# Substitutions in a minibinder against UPF0213 protein EZJ58_4685

The target was the bacterial UPF0213 protein EZJ58_4685.

Target sequence: MSTSWYLYLIRTGDGILYTGITTDVTRRLRQHERGVGAKALRGRGPLTLVFHCPAGDRSNALQWEYRIKQLTHGQKEQLVSAPVSALEDMWSSVFPRRA

Starting minibinder sequence: ESERVRIPVSDLEDLFESHPLEFPVVIDGENYDLDVAKVDGNVRFVLTRSSDDKAIEEEIVFSGVLSEEELERRLRREGGTYTFDPKDLVALFQ

All structures and binding outcomes here were predicted computationally, and none was measured in an experiment.

## Round 1: E17D/E59P

The paired substitution E17D/E59P was predicted to be beneficial. In a binder loop, the shorter Asp17 kept the hydrogen bonds to target Arg28 and the Lys39 backbone, and still touched Ala38, though it no longer packed against Lys39. In another loop, Pro59 met target Arg30, where Glu59 had had no lasting partner. Binder Glu58 also traded its proximity to the like-charged target Asp24 for a salt bridge with Arg34. Neither substitution could be credited alone, and both entered the parent sequence, the design on which further changes were made.

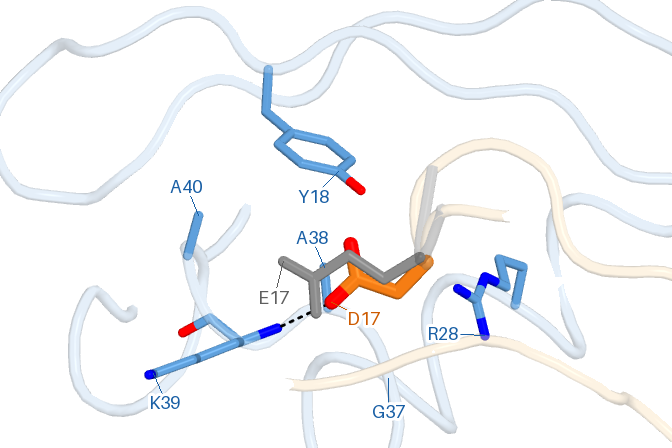
E17D near target Arg28, Ala38 and Lys39, with the old side chain in gray, the new one in orange and target residues in blue. In every panel, a dashed line is a polar contact in that particular model; the discussion ignores those that don't recur across predictions.

## Round 2: L15Y/E22R

Predicted affinity fell sharply with L15Y/E22R, and the complex could not be modelled reliably. The binder's loop residue Leu15 had only grazed target Arg58. Glu22, on the binder's second strand, had lain against target Trp5, hydrogen-bonded to Thr22 and Thr23, and formed a salt bridge with Arg27. Placing a positive charge beside that arginine was the likelier problem, although the tyrosine may have contributed.

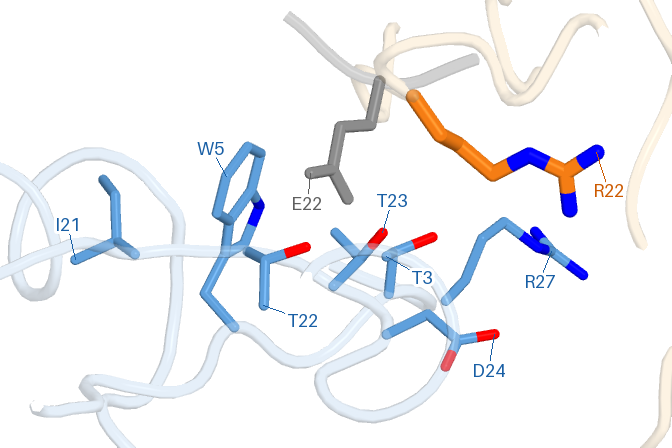
E22R with target Trp5, Thr22, Thr23 and Arg27.

## Round 3: P20A/E22F

P20A/E22F was predicted to be strongly deleterious and gave no trustworthy binding mode. The binder's Pro20 had rested on target Arg28 while its backbone bonded to Arg58. Alanine would loosen that loop, and phenylalanine could supply neither the charge nor the side-chain hydrogen bonds of Glu22. Either change might have accounted for the fall.

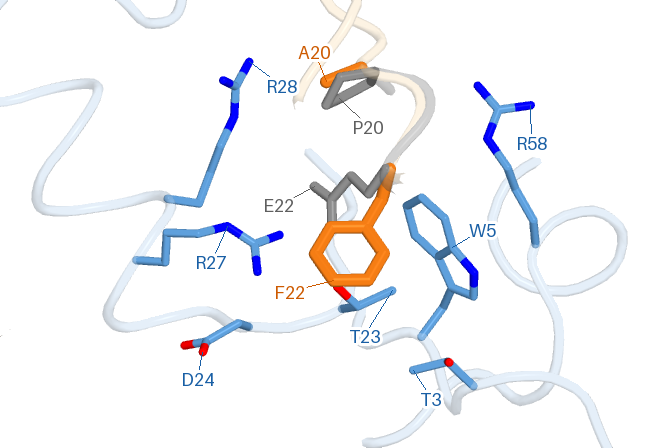
P20A/E22F laid onto the parent's pose, near target Trp5, Thr23, Arg27, Arg28 and Arg58.

## Round 4: D17L

With D17L, predicted affinity dropped steeply, and the binder's placement became uncertain. Leucine resembles aspartate in shape but lacks the carboxylate that had accepted a hydrogen bond from the backbone of target Lys39. Since glutamate had also made that bond, the position appeared to need a polar acceptor.

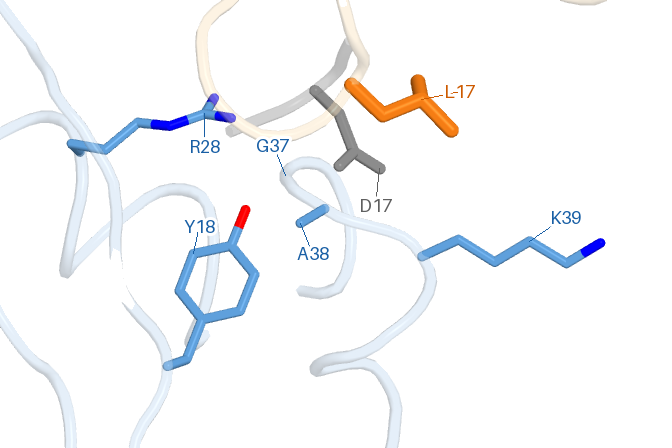
D17L beside target Arg28, Gly37, Ala38 and Lys39.

## Round 5: E22Y

E22Y on its own was predicted to be highly deleterious. The binder's Tyr22 touched target Trp5, Thr22 and Arg28 and hydrogen-bonded to Thr22, but the bonds to Thr23 and the salt bridge with Arg27 disappeared. The binder shifted, making new contacts through residues 18 to 20 while Asp17 lost its hold on target Arg28, Ala38 and Lys39. The bulky, neutral ring apparently could not reproduce the fit of glutamate.

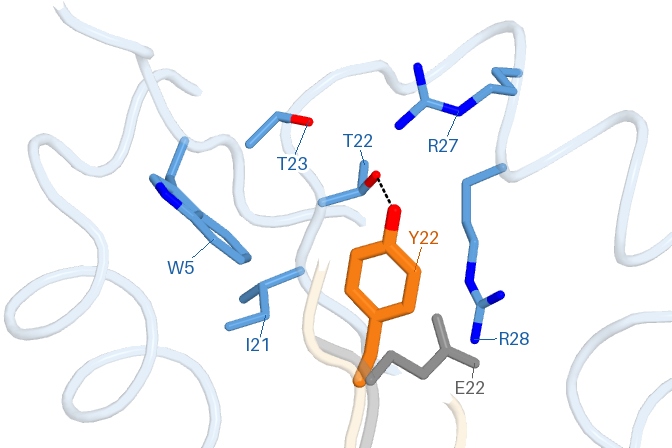
E22Y near target Trp5, Thr22, Thr23, Arg27 and Arg28, with the old binder laid onto the new pose.

## Round 6: R44Q

Predicted affinity rose with R44Q. On the binder's fourth strand, Arg44 had packed against target Val36 and hydrogen-bonded to its backbone, but had also sat close to the positive Arg42. Glutamine gave up the packing and kept the hydrogen bond, so the gain plausibly came from relieving repulsion while preserving that bond. Binder Asp17 and Ser18 also picked up contacts with target Tyr18. R44Q joined the parent sequence.

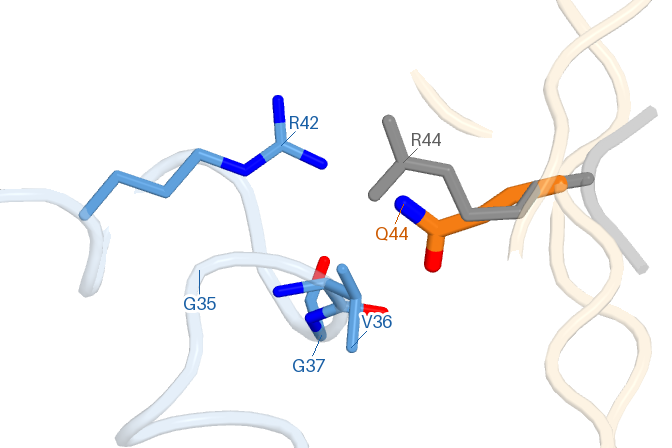
R44Q next to target Val36, Gly37 and Arg42.

## Round 7: D40N/I60T

The combination D40N/I60T was predicted to be deleterious. In the binder's loops, Asn40 replaced a salt bridge to target Lys39 with a neutral hydrogen bond, and the smaller Thr60 lost the packing that isoleucine had made along the target helix at Arg30, Gln31 and Arg34. Binder Pro59 gained contact with Arg34, but Glu58 lost its salt bridge there. Weaker charge pairing and poorer packing were both plausible causes.

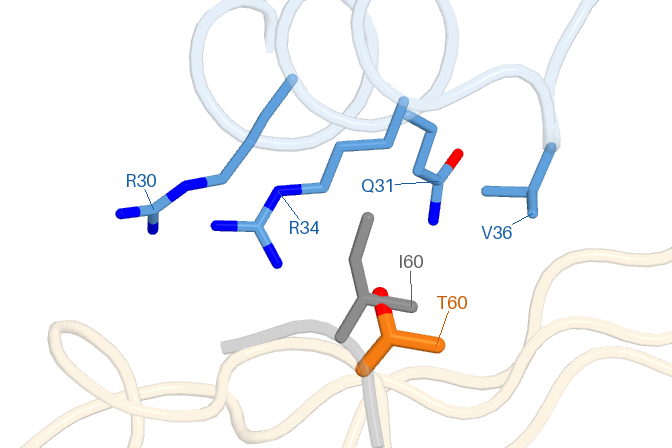
I60T facing target Arg30, Gln31, Arg34 and Val36.

## Round 8: S18N

S18N brought a large fall in predicted affinity. The binder's Ser18 had paired backbone to backbone with target Ile21, contacted Tyr18 and hydrogen-bonded to Glu65 and Lys69. Asparagine kept no stable contact, and its neighbour Asp17 lost bonds to target Tyr18 and Arg28. A new salt bridge from binder Asp14 to target Arg58 did not compensate. Although also polar, asparagine may have been too large for the space that serine occupied.

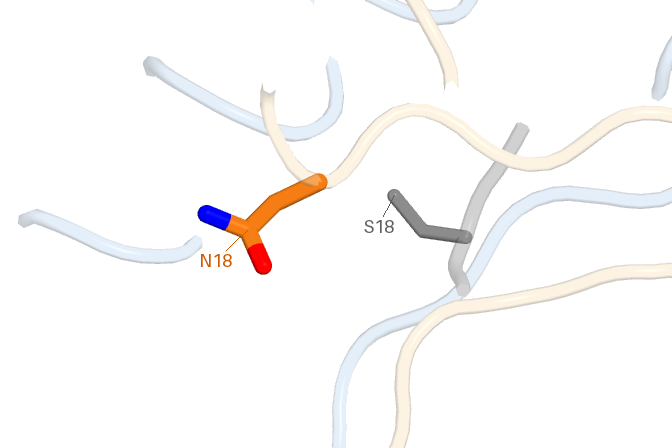
S18N with the old binder laid onto the new pose and no target residue close enough to be drawn.

## Round 9: P8K

P8K was predicted to be neutral. Neither proline nor lysine at this position on the binder's first strand engaged the target. Binder Asp17 lost its backbone hydrogen bond to target Tyr18, suggesting that this bond mattered little. The parent sequence kept Pro8.

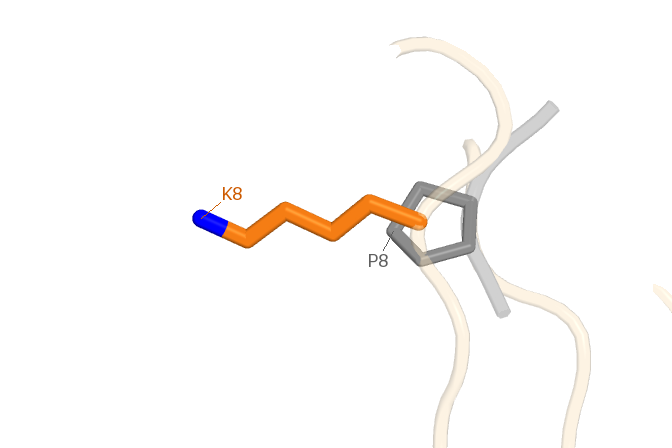
P8K, with no target residue near enough to be drawn.

## Round 10: P20I/E22D

Predicted affinity fell a long way with P20I/E22D, and no dependable pose emerged. Isoleucine removed the proline ring from the binder loop whose backbone had bonded to target Arg58. Aspartate kept the charge of binder Glu22 but had less reach toward target Thr22, Thr23 and Arg27. This round could not separate the two effects.

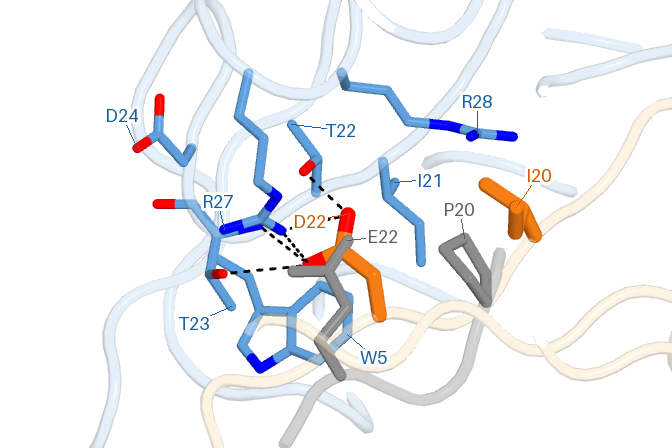
P20I/E22D near target Trp5, Thr22, Thr23, Arg27 and Arg28.

## Round 11: L15A/D40E

L15A/D40E raised predicted affinity. Like leucine before it, the binder's Ala15 only brushed target Arg58. Glu40 kept the packing and salt bridge with target Lys39 and added a salt bridge with Arg42. Its longer reach was a reasonable explanation for the gain, though it was not tested apart from L15A. Hydrogen bonds from binder Asp17 and Ser18 to target Tyr18 were lost, again suggesting that they were dispensable. Both substitutions passed into the parent sequence.

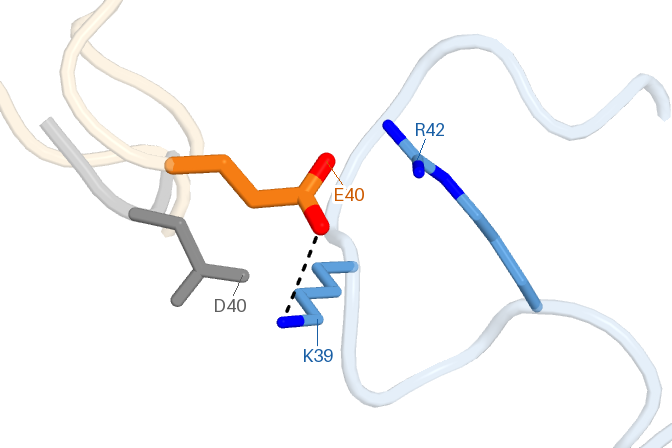
D40E with target Lys39 and Arg42.

## Round 12: A55Y

Predicted affinity was essentially unchanged by A55Y. This binder loop position had no persistent contact with the target as either alanine or tyrosine, so the larger ring added nothing to the interface. The substitution was not kept.

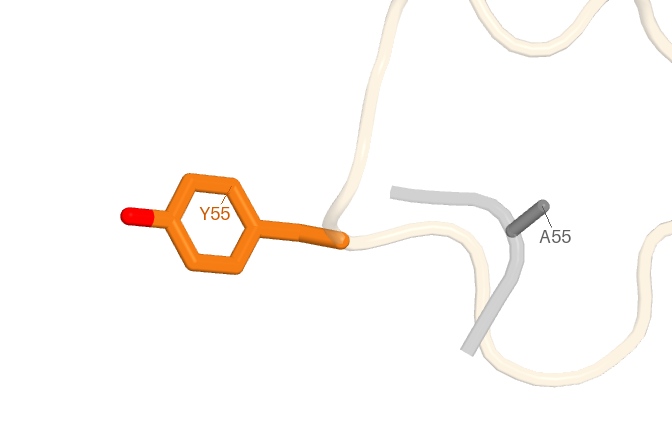
A55Y with the old binder laid onto the new pose and no target residue within drawing distance.

## Round 13: D17Y

The substitution D17Y was predicted to be severely deleterious. The binder's Tyr17 retained the main-chain hydrogen bond to target Arg28 and spread across Gly37, Ala38 and Lys39, but lost the side-chain bond to the Lys39 backbone. Together with the leucine result, this suggested that a well-placed carboxylate was worth more here than added surface contact.

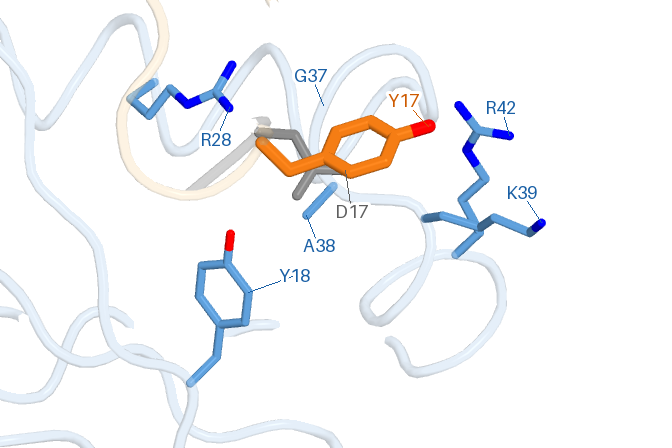
D17Y against target Arg28, Gly37, Ala38 and Lys39.

## Round 14: Q44E

Q44E lowered predicted affinity. The binder's Glu44 formed a salt bridge with target Arg42 but gave up the hydrogen bond to the Val36 backbone. Glutamine and arginine can both donate a hydrogen bond to a backbone carbonyl, whereas a charged glutamate cannot. Glutamine probably suited the site best because it was a donor without a positive charge.

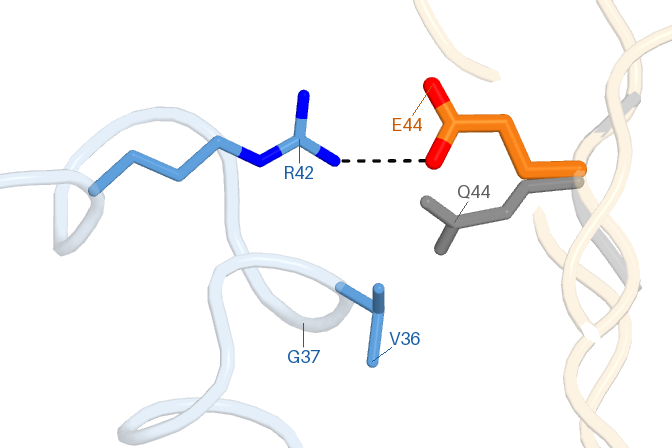
Q44E beside target Val36, Gly37 and Arg42.

## Round 15: D17I/H19L

A steep decline in predicted affinity followed D17I/H19L, leaving the binding mode unresolved. The binder's His19 had nestled against target Ile21, Leu62 and Glu65, bonding to Glu65 through its side chain and to Arg58 through its backbone. Leucine could not make the Glu65 bond, and Ile17 could not bond to the target's Lys39 backbone. Since losing Asp17 had been costly by itself, the share due to H19L remained unknown.

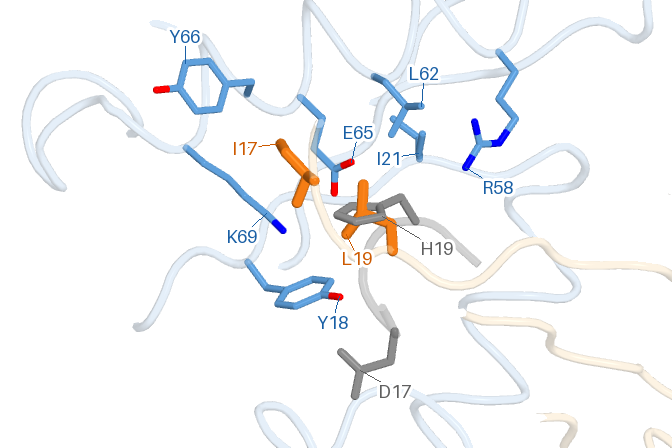
D17I/H19L near target Tyr18, Ile21, Arg58, Leu62 and Glu65.

## Round 16: H19P/D35E

H19P/D35E was predicted to be markedly deleterious, with no credible arrangement of the two chains. Proline removed the binder histidine that had bonded to target Glu65 and may have distorted the loop. On the binder's third strand, Asp35 had formed a salt bridge with target Arg27 and a hydrogen bond with Gln31, which the longer glutamate might have disturbed. Neither explanation was tested separately.

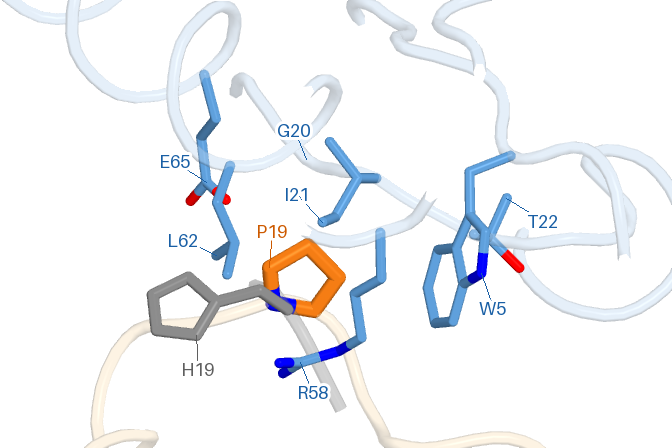
H19P laid onto the parent's pose, among target Ile21, Arg58, Leu62 and Glu65.

## Round 17: D35W

With D35W, predicted affinity fell substantially. The binder's Trp35 lay against target Arg27, Arg28 and Gln31 but made neither of aspartate's polar interactions. Binder Glu22 also lost its salt bridge with Arg27, while Asp33 and Val46 lost packing on the same target helix. New contacts from binder Glu58 and Ile60 did not make up for this. The large ring appeared to disrupt the acidic cluster around target Arg27.

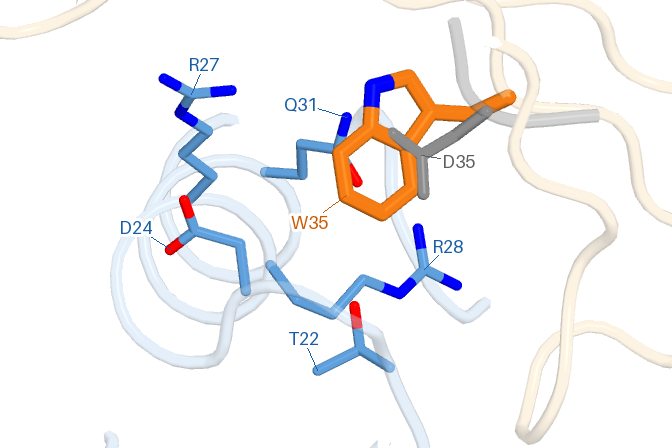
D35W against target Arg27, Arg28 and Gln31.

## Round 18: D35A/E40M

D35A/E40M was predicted to be deleterious by a wide margin. Neither new binder residue held a lasting contact, so the links from position 35 to target Arg27 and Gln31 vanished, along with those from position 40 to Lys39 and Arg42. Binder Glu22, Glu58 and Ile60 also lost contacts. Removing acids from this basic surface was the likely cause, though the cost could not be divided between them.

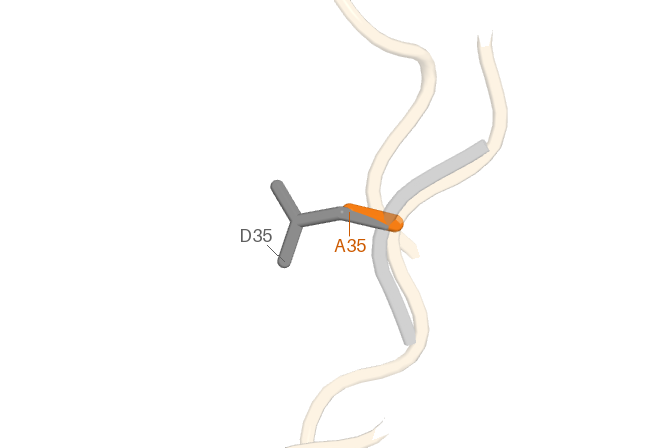
D35A with the old binder laid onto the new pose and no target residue close enough to show.

## Round 19: E22D

Predicted affinity dropped sharply with E22D. The binder's Asp22 still touched target Trp5, hydrogen-bonded to Thr23 and formed the salt bridge with Arg27, but it lost contact with Thr22 and the bond to the Thr23 backbone. Charge alone therefore seemed insufficient, and glutamate's extra methylene appeared necessary to reach all its partners. A similar effect could have explained the result of round 10 without any contribution from P20I.

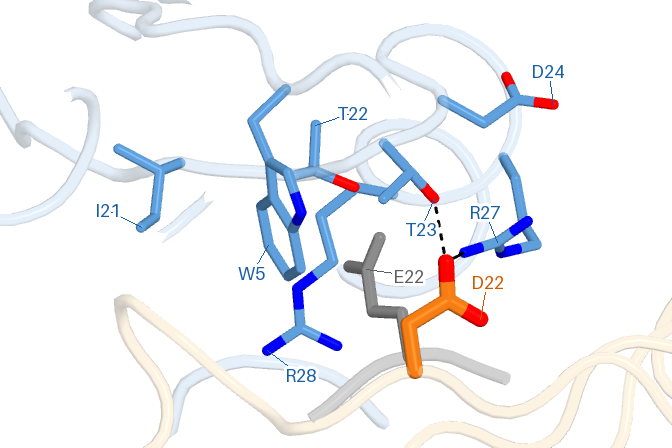
E22D among target Trp5, Thr22, Thr23 and Arg27.

## The final design and what the target favors

The best design was the parent sequence established in round 11, carrying L15A/E17D/D40E/R44Q/E59P. Its predicted affinity was far higher than that of the starting design, and its interface was modelled with confidence.

Final sequence: ESERVRIPVSDLEDAFDSHPLEFPVVIDGENYDLDVAKVEGNVQFVLTRSSDDKAIEEPIVFSGVLSEEELERRLRREGGTYTFDPKDLVALFQ

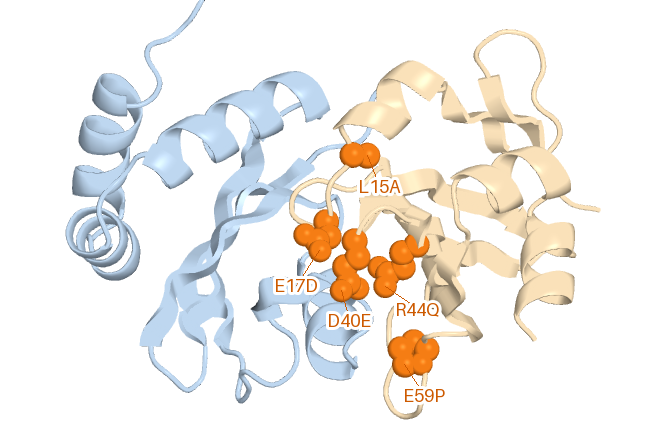
The final complex, with the target in pale blue, the binder in pale orange and the side chains that differ from the start as orange spheres.

The predictions favored precisely placed acids against a largely basic surface. Binder Glu22, Asp33 and Asp35 surrounded target Arg27, while Glu40 paired with Lys39 and Arg42, and Glu58 with Arg34. Length mattered as well as charge, most clearly at position 22, where even aspartate was a poor replacement for glutamate.

In the binder loop at positions 17 to 20, the predictions favored an acid at 17 to meet the target's Lys39 backbone and a small serine at 18 beside Ile21, Glu65 and Lys69. Binder His19 and Pro20 completed this loop, though neither was varied alone. Position 44 did best with a neutral hydrogen-bond donor for the target's Val36 backbone. Binder Val46, Thr48, Pro59 and Ile60 supplied compact packing along the target helix from Arg27 to Arg34, while substitutions at the non-contacting positions 8 and 55 made no appreciable difference.

The changes to avoid, according to the predictions, were hydrophobic or aromatic replacements for binder Asp17, Glu22 and Asp35, enlargement of Ser18, and a charge of either sign at position 44. Added packing or a new salt bridge did not repay the loss of a side-chain hydrogen bond to the target's backbone.